A minibinder against a DUF2625 family protein from Leifsonia

We start with a 67-residue minibinder that lays its second helix across a helical face of the target, a DUF2625 family protein from Leifsonia. A loop then leads into a strand that pairs with one of the target's own. All the structures and changes in binding that follow come from calculation, not from experiment.

The target sequence, possibly one domain of the protein, is: MAGLQLTEWSTLGAIAVHTGGLLLDNRWLRMLGGGAHGLPALAEQNSLESSRSHLVVAFDVLGGQFAIDGGGLGIAAGEVCYWGPDTLAWSGIGVGYSAFLRWALGGGLAEFYGSLRWEGWQEENRVLRMDQGWSLYPPPFAEQGKDANAVSRASVPFGELLGFYADVARQL

The starting binder is: MSKKEKKKIIKKRKKKVKKEFKEKFGDSEEFEEFKRALDILYELRIQNNGDPSDVTAIFGGEEVKIL

Predicted structure:
């Protein structure tokens, strides 16, 4: 673990200290860094309470999030996991932060998000502000929401989007 | 294209991006630290054989395309 943790912390530290954040794949994935208008700093997002369970490292425009399991998600400590509007549950992607970033930089997002993306999403996403996300209706967790091309969508404040999915997840 | 030729093209791109950033933002300790982050990102890009995603970095309050 020491060698893997040194590599993971070096990569994460570089993003957190030396950038305000990164926007990947037409601004779809927002990697947390030192902070920007509408995008929390890694440290701000991961207050003392939240960082004990897992460390959130990225948000996507649908309200999904990637986090490093700190032991509290029960999946695989030190690995990156995803929580998204399609499942409303954490699942592991099977790698640490450096490999996750390499995968995201290298086209992995296209297959990962395939069914969650719609025709023309790149052009629409270009004008989305970092404090906004896409609300899909019917939502991706619903049977009628499984085809992103067949749903309506609107840009909404990102905090409202996260709050909606958190409320839904509590009721399941 | 061979891995060696691909690495050469990517490294040339990195040098061009660093030059453009220096012209836009000047020299500073913040910029030197940012260049270290760019080195990491370009090294990760070189190690990847998939179709590359674009990347925009936030620096100095601005969004700047870097990959």
């Amino acid at each position: 673990m020491a060698g893997l943790q040194l590599t993971e912390w070096s990569t994460l530290g570089a993003i957190a200290v030396h950038t305000g954040g990164l926007l990947l794949d037409n601004r779809w994935l927002r990697m947390l860094g030192g902070g920007a208008h509408g995008l929390p700093a890694l440290a701000e997002q991961n207050s003392l309470e939240s960082s004990r369970s897992h460390l959130v490292v990225a948000f996507d425009v649908l309200g999904g999030q990637f986090a490093i399991d700190g032991g509290g998600l029960g999946i695989a400590a030190g690995e990156v996991c995803y929580w998204g509007p399609d499942t409303l549950a954490w699942s592991g992607i099977g790698v640490g932060y450096s490999a996750f970033l390499r995968w995201a930089l290298g086209g992995g997002l296209a297959e990962f998000y395939g069914s969650l993306r719609w025709e023309g999403w790149q052009e629409e996403n270009r004008v989305l502000r970092m404090d906004q996300g896409w609300s899909l209706y019917p939502p991706p967790f619903a049977e009628q929401g499984k085809d992103a091309n067949a749903v309506s969508r609107a840009s909404v404040p990102f905090g409202e989007l996260l709050g909606f999915y958190a409320d839904v997840a509590r009721q399941l | 294209m061979s891995k060696k030729e691909k690495k050469k093209i990517i490294k040339k791109r990195k040098k061009k991006v660093k030059k453009e950033f220096k012209e836009k933002f000047g020299d500073s300790e913040e910029f030197e630290e940012f260049k270290r982050a760019l080195d990491i990102l370009y090294e990760l890009r070189i190690q990847n054989n998939g179709d590359p995603s674009d990347v925009t970095a936030i620096f100095g309050g601005e969004e700047v395309k870097i990959l």

On the binder's helix, Ala37 meets target Ala14, Leu41 meets target Leu22, and Leu44 rests against target Leu101, Arg102 and Leu105. The binder's loop runs past target Gly106 and Asp25, and its strand forms backbone hydrogen bonds with target Gly20, Gly21 and Leu23. Each design makes one edit to the template, the best binder so far.

We begin with aspartate in place of Leu44, and predicted binding is reduced. The aspartate forms a salt bridge with target Arg102 but gives up the leucine's packing on Leu101 and Leu105. The ion pair apparently cannot pay for putting a charge beside those nonpolar side chains.

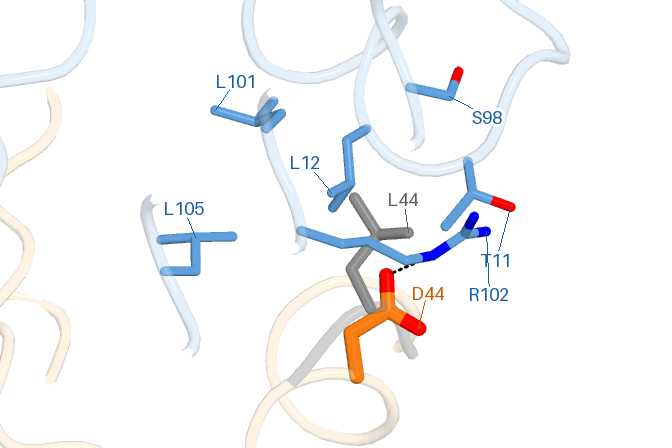
Aspartate in place of Leu44 near target Leu101, Arg102 and Leu105, with the old side chain gray, the new one orange and target residues blue. Dashes in these pictures mark polar contacts in a single prediction; a bond that most other predictions lack is treated as absent in the text.

Methionine in place of Leu41 is disfavored by the calculation. The leucine packs against target Leu22, and methionine is also nonpolar, though longer and more flexible. This design cannot be placed reliably on the target, so we have no trustworthy contacts to explain the result.

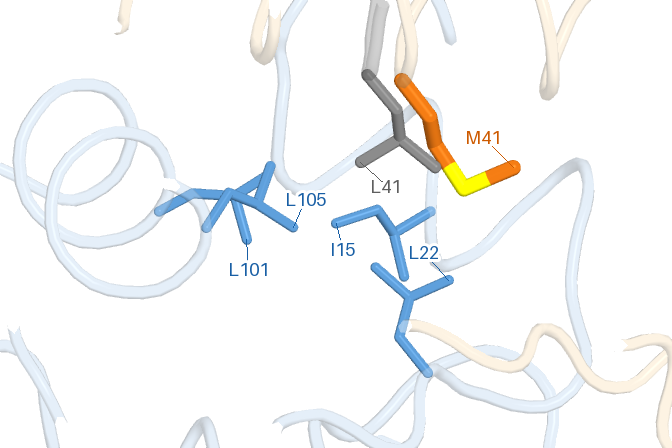
Methionine in place of Leu41, with target Ile15, Leu22, Leu101 and Leu105.

With serine in place of Asn48, in the binder's loop, predicted binding is greatly improved. The asparagine hydrogen-bonds to the backbone of target Arg102 and touches both Arg102 and Gly106, whereas serine keeps only the packing on Arg102. Lost contacts hardly explain a gain, but a smaller side chain may let the loop settle more comfortably. This design becomes the template.

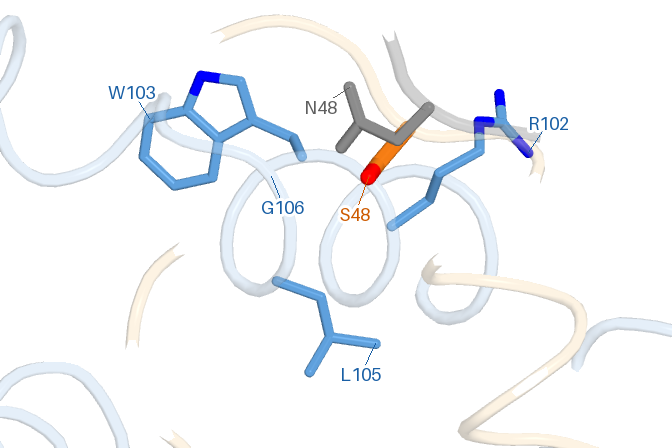
Serine in place of Asn48, with target Arg102, Trp103, Leu105 and Gly106.

Asparagine in place of Glu33 leaves predicted binding about the same. Both side chains lie against target His18 from the binder's helix, so this contact seems not to need a negative charge. We keep the glutamate.

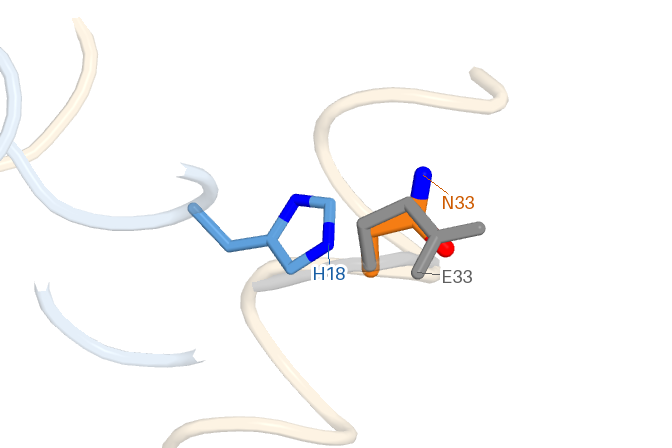
Asparagine in place of Glu33, beside target His18.

Lysine in place of Asp54, in the loop, is expected to hurt badly. The aspartate side chain hydrogen-bonds to the backbone of target Asp25 and Asn26, while its own backbone pairs with Asp25. Lysine loses these bonds and only grazes the target. A positive charge near Asp25 might look attractive, but lysine cannot accept hydrogen bonds from backbone amides as a carboxylate can.

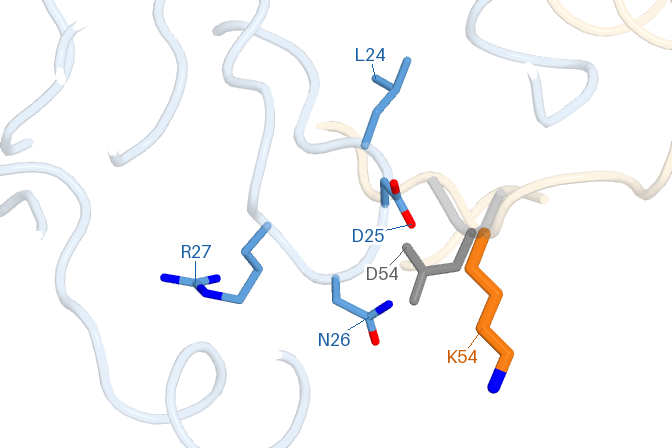
Lysine in place of Asp54, with target Leu24, Asp25, Asn26 and Arg27.

Aspartate in place of Leu44 returns, now alongside Ser48, and predicted binding is sharply reduced. Again a salt bridge to target Arg102 replaces the packing on Leu101 and Leu105. Binder Leu41 also loses target Leu22, and the contacts of binder Phe34 and Ala37 shift, suggesting that the helix sits differently without this nonpolar anchor.

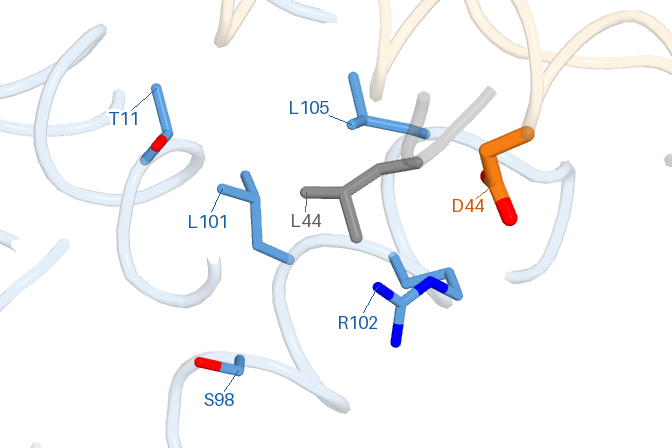
Aspartate in place of Leu44, with target Thr11, Ser98, Leu101, Arg102 and Leu105.

Leucine in place of Arg45, on the helix, is favored by the calculation. The arginine hydrogen-bonds to the backbone of target Leu105, whereas leucine packs against that residue. Nearby, binder Gly50 gains a backbone hydrogen bond with target Gly106, although a few other contacts go. Covering Leu105 with a nonpolar side chain is plausibly worth more than a bond from a flexible arginine. The template now carries Leu45 and Ser48.

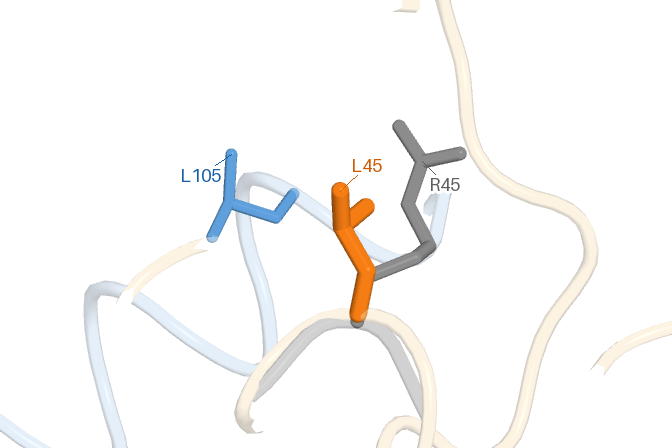
Leucine in place of Arg45, beside target Leu105.

On this template, lysine in place of Asp54 is strongly disfavored by the calculation. The backbone pairing with target Asp25 survives this time, but the side-chain bonds to Asp25 and Asn26 vanish, as do the bonds from binder Gly50 and Asp51 to target Gly106. The aspartate probably helps hold the whole loop in position.

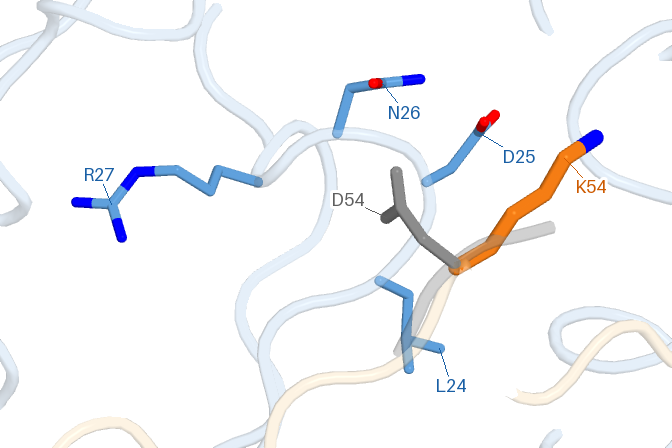
Lysine in place of Asp54 on the Leu45 template, with target Leu24, Asp25, Asn26 and Arg27.

Serine in place of Ala37 is expected to hurt. The alanine packs on target Ala14, while serine hydrogen-bonds to His18 instead. Binder Glu33, Phe34 and Leu41 lose their packing on target His18, Thr19 and Ile15, respectively. The new bond seems to come at the price of a less well seated helix.

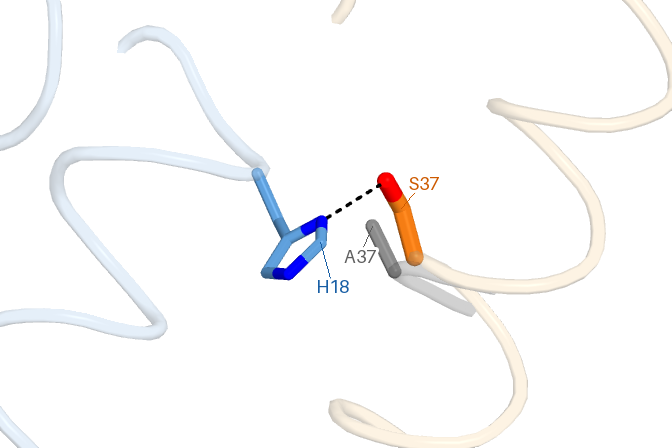
Serine in place of Ala37 beside target His18, with the old binder laid onto the new pose.

With isoleucine in place of Thr56, on the strand, predicted binding is essentially unchanged. Both residues pack on target Leu23 and pair with its backbone, so the threonine's hydroxyl appears dispensable. The template stays as it is.

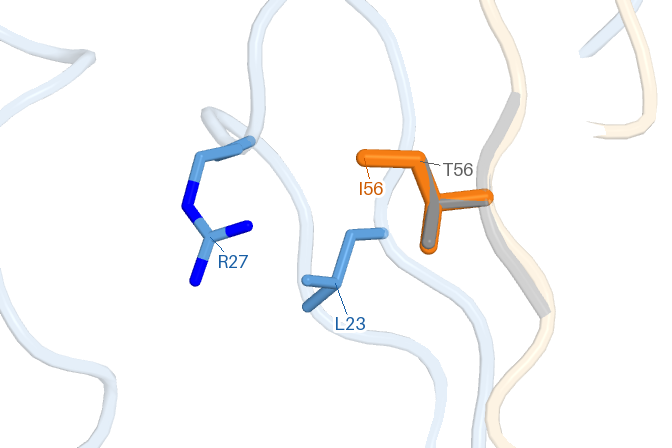
Isoleucine in place of Thr56, with target Leu23 and Arg27.

We return to asparagine in place of Glu33, which is expected neither to help nor to hurt. In this template the glutamate hydrogen-bonds to target His18. Asparagine loses that bond but keeps the packing, so the bond probably contributes little.

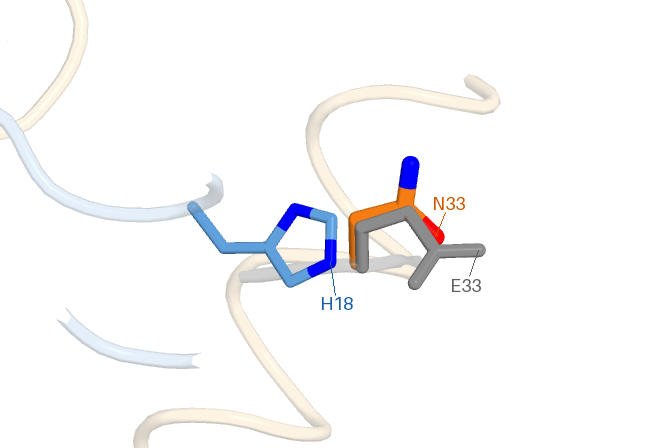
Asparagine in place of Glu33 on the Leu45 template, beside target His18.

Lysine in place of Gln47 reduces predicted binding. Either side chain only brushes target Arg102 from the binder's helix, so direct contacts explain little. Repulsion between lysine and arginine is one possibility. Another is a shifted helix, since binder Phe34, Ala37 and Leu41 lose target Thr19, Ala14 and Ile15.

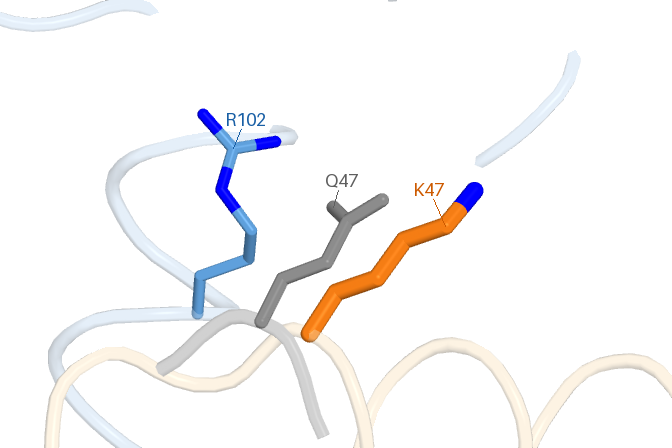
Lysine in place of Gln47, near target Arg102.

The calculation disfavors phenylalanine in place of Leu44. The ring keeps target Leu101 and Arg102 and reaches Thr11, but it loses Leu105, and binder Phe34 and Ala37 leave target Thr19 and Ala14. Taken with the aspartate designs, this suggests that the site needs leucine's shape as well as its nonpolar character.

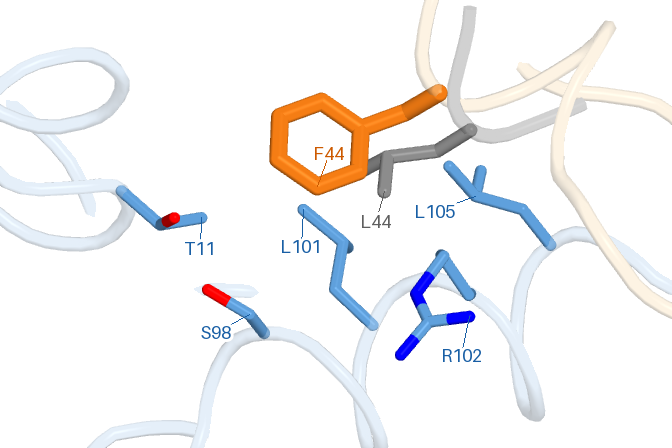
Phenylalanine in place of Leu44, with target Thr11, Ser98, Leu101, Arg102 and Leu105.

With lysine in place of Ser53, predicted binding is reduced. The serine sits against target Asp25, but lysine forms no salt bridge there and merely skims Leu105. Binder Asp54 loses a hydrogen bond to target Asp25, and binder Asp51 loses its bond to target Gly106. The long side chain seems to unsettle the loop.

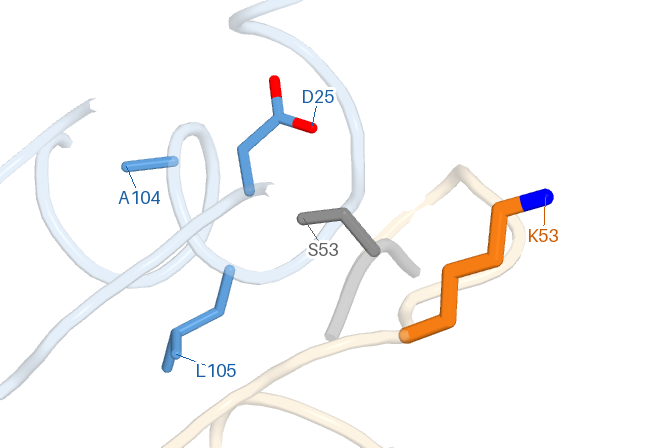
Lysine in place of Ser53, with target Asp25, Ala104 and Leu105.

Aspartate in place of Ser48 is expected to hurt. Like serine, it packs on target Arg102, and despite its charge it makes no salt bridge. It also touches Gly106, as the original asparagine does, and binder Gly50 loses its backbone bond to that glycine.

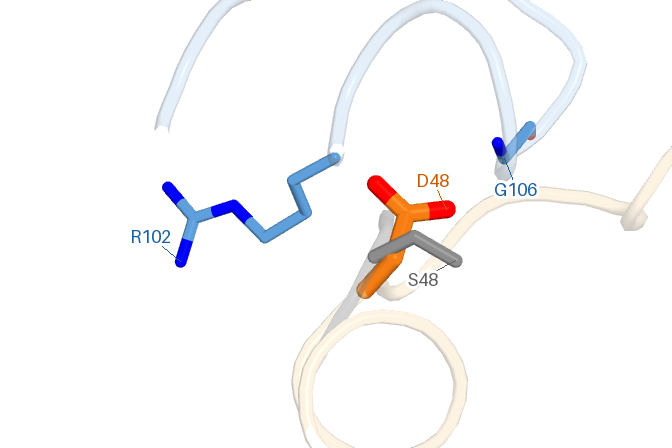
Aspartate in place of Ser48, with target Arg102 and Gly106.

Valine in place of Ser48 is disfavored by the calculation. It extends the packing from target Arg102 to Leu105 and Gly106, yet binder Gly50 again loses its bond. Asparagine, aspartate and valine differ in chemistry, but all are larger than serine and all touch target Gly106, so crowding is a reasonable explanation for the three.

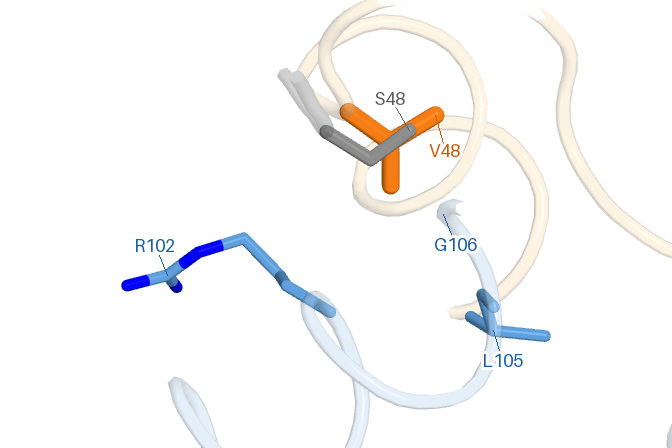
Valine in place of Ser48, with target Arg102, Leu105 and Gly106.

Tyrosine in place of Thr56 makes no appreciable difference to predicted binding. Like threonine and isoleucine, it packs on target Leu23 and keeps the backbone pairing. This position seems to work mainly through its main chain, and the template keeps threonine.

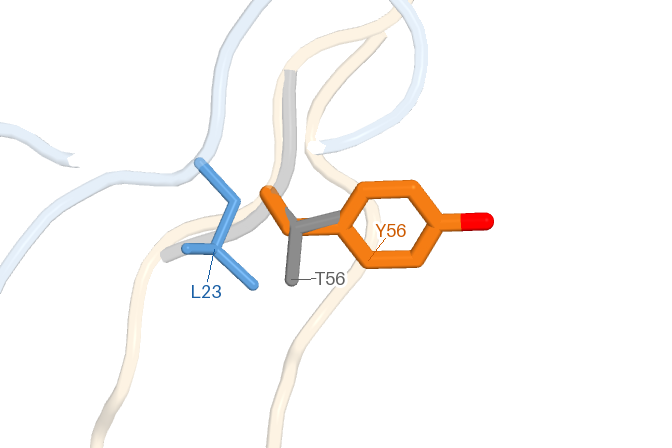
Tyrosine in place of Thr56, beside target Leu23.

The best design overall therefore has serine in place of Asn48 and leucine in place of Arg45. Its predicted binding is greatly improved over the start, and its interface is modelled with confidence.

Its sequence is: MSKKEKKKIIKKRKKKVKKEFKEKFGDSEEFEEFKRALDILYELLIQSNGDPSDVTAIFGGEEVKIL

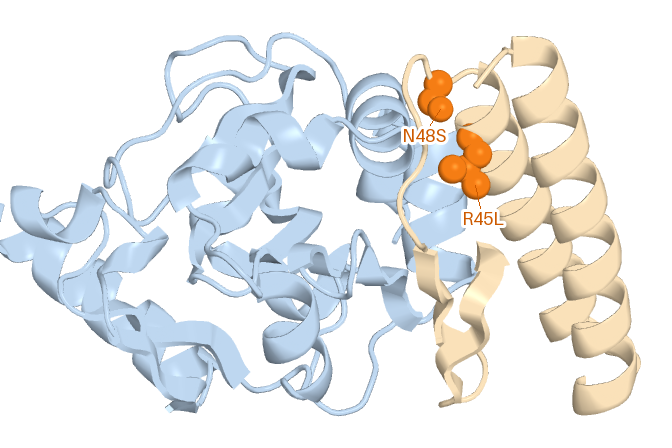
The final complex, with the target pale blue, the binder pale orange and the side chains that differ from the start as orange spheres.

So what does this target want? On the binder's helix, the predictions favor nonpolar side chains of the right shape: Ala37 against target Ala14, Leu41 against Ile15 and Leu22, Leu44 against Leu101, Arg102 and Leu105, and Leu45 against Leu105. In the binder's loop, they favor small serines at 48 and 53, and an aspartate at 54 to bond with the backbone of target Asp25 and Asn26. The binder's strand pairs with the target through Thr56 and Ile58, the latter untested by any edit. Binder positions 56 and 33 tolerate the replacements tried.

The predictions argue against trading nonpolar packing for a polar bond at binder positions 37 and 44, against methionine at 41 or phenylalanine at 44, and against extra bulk at 48. They also disfavor lysine at 47, 53 and 54, even where an acidic target residue lies close by.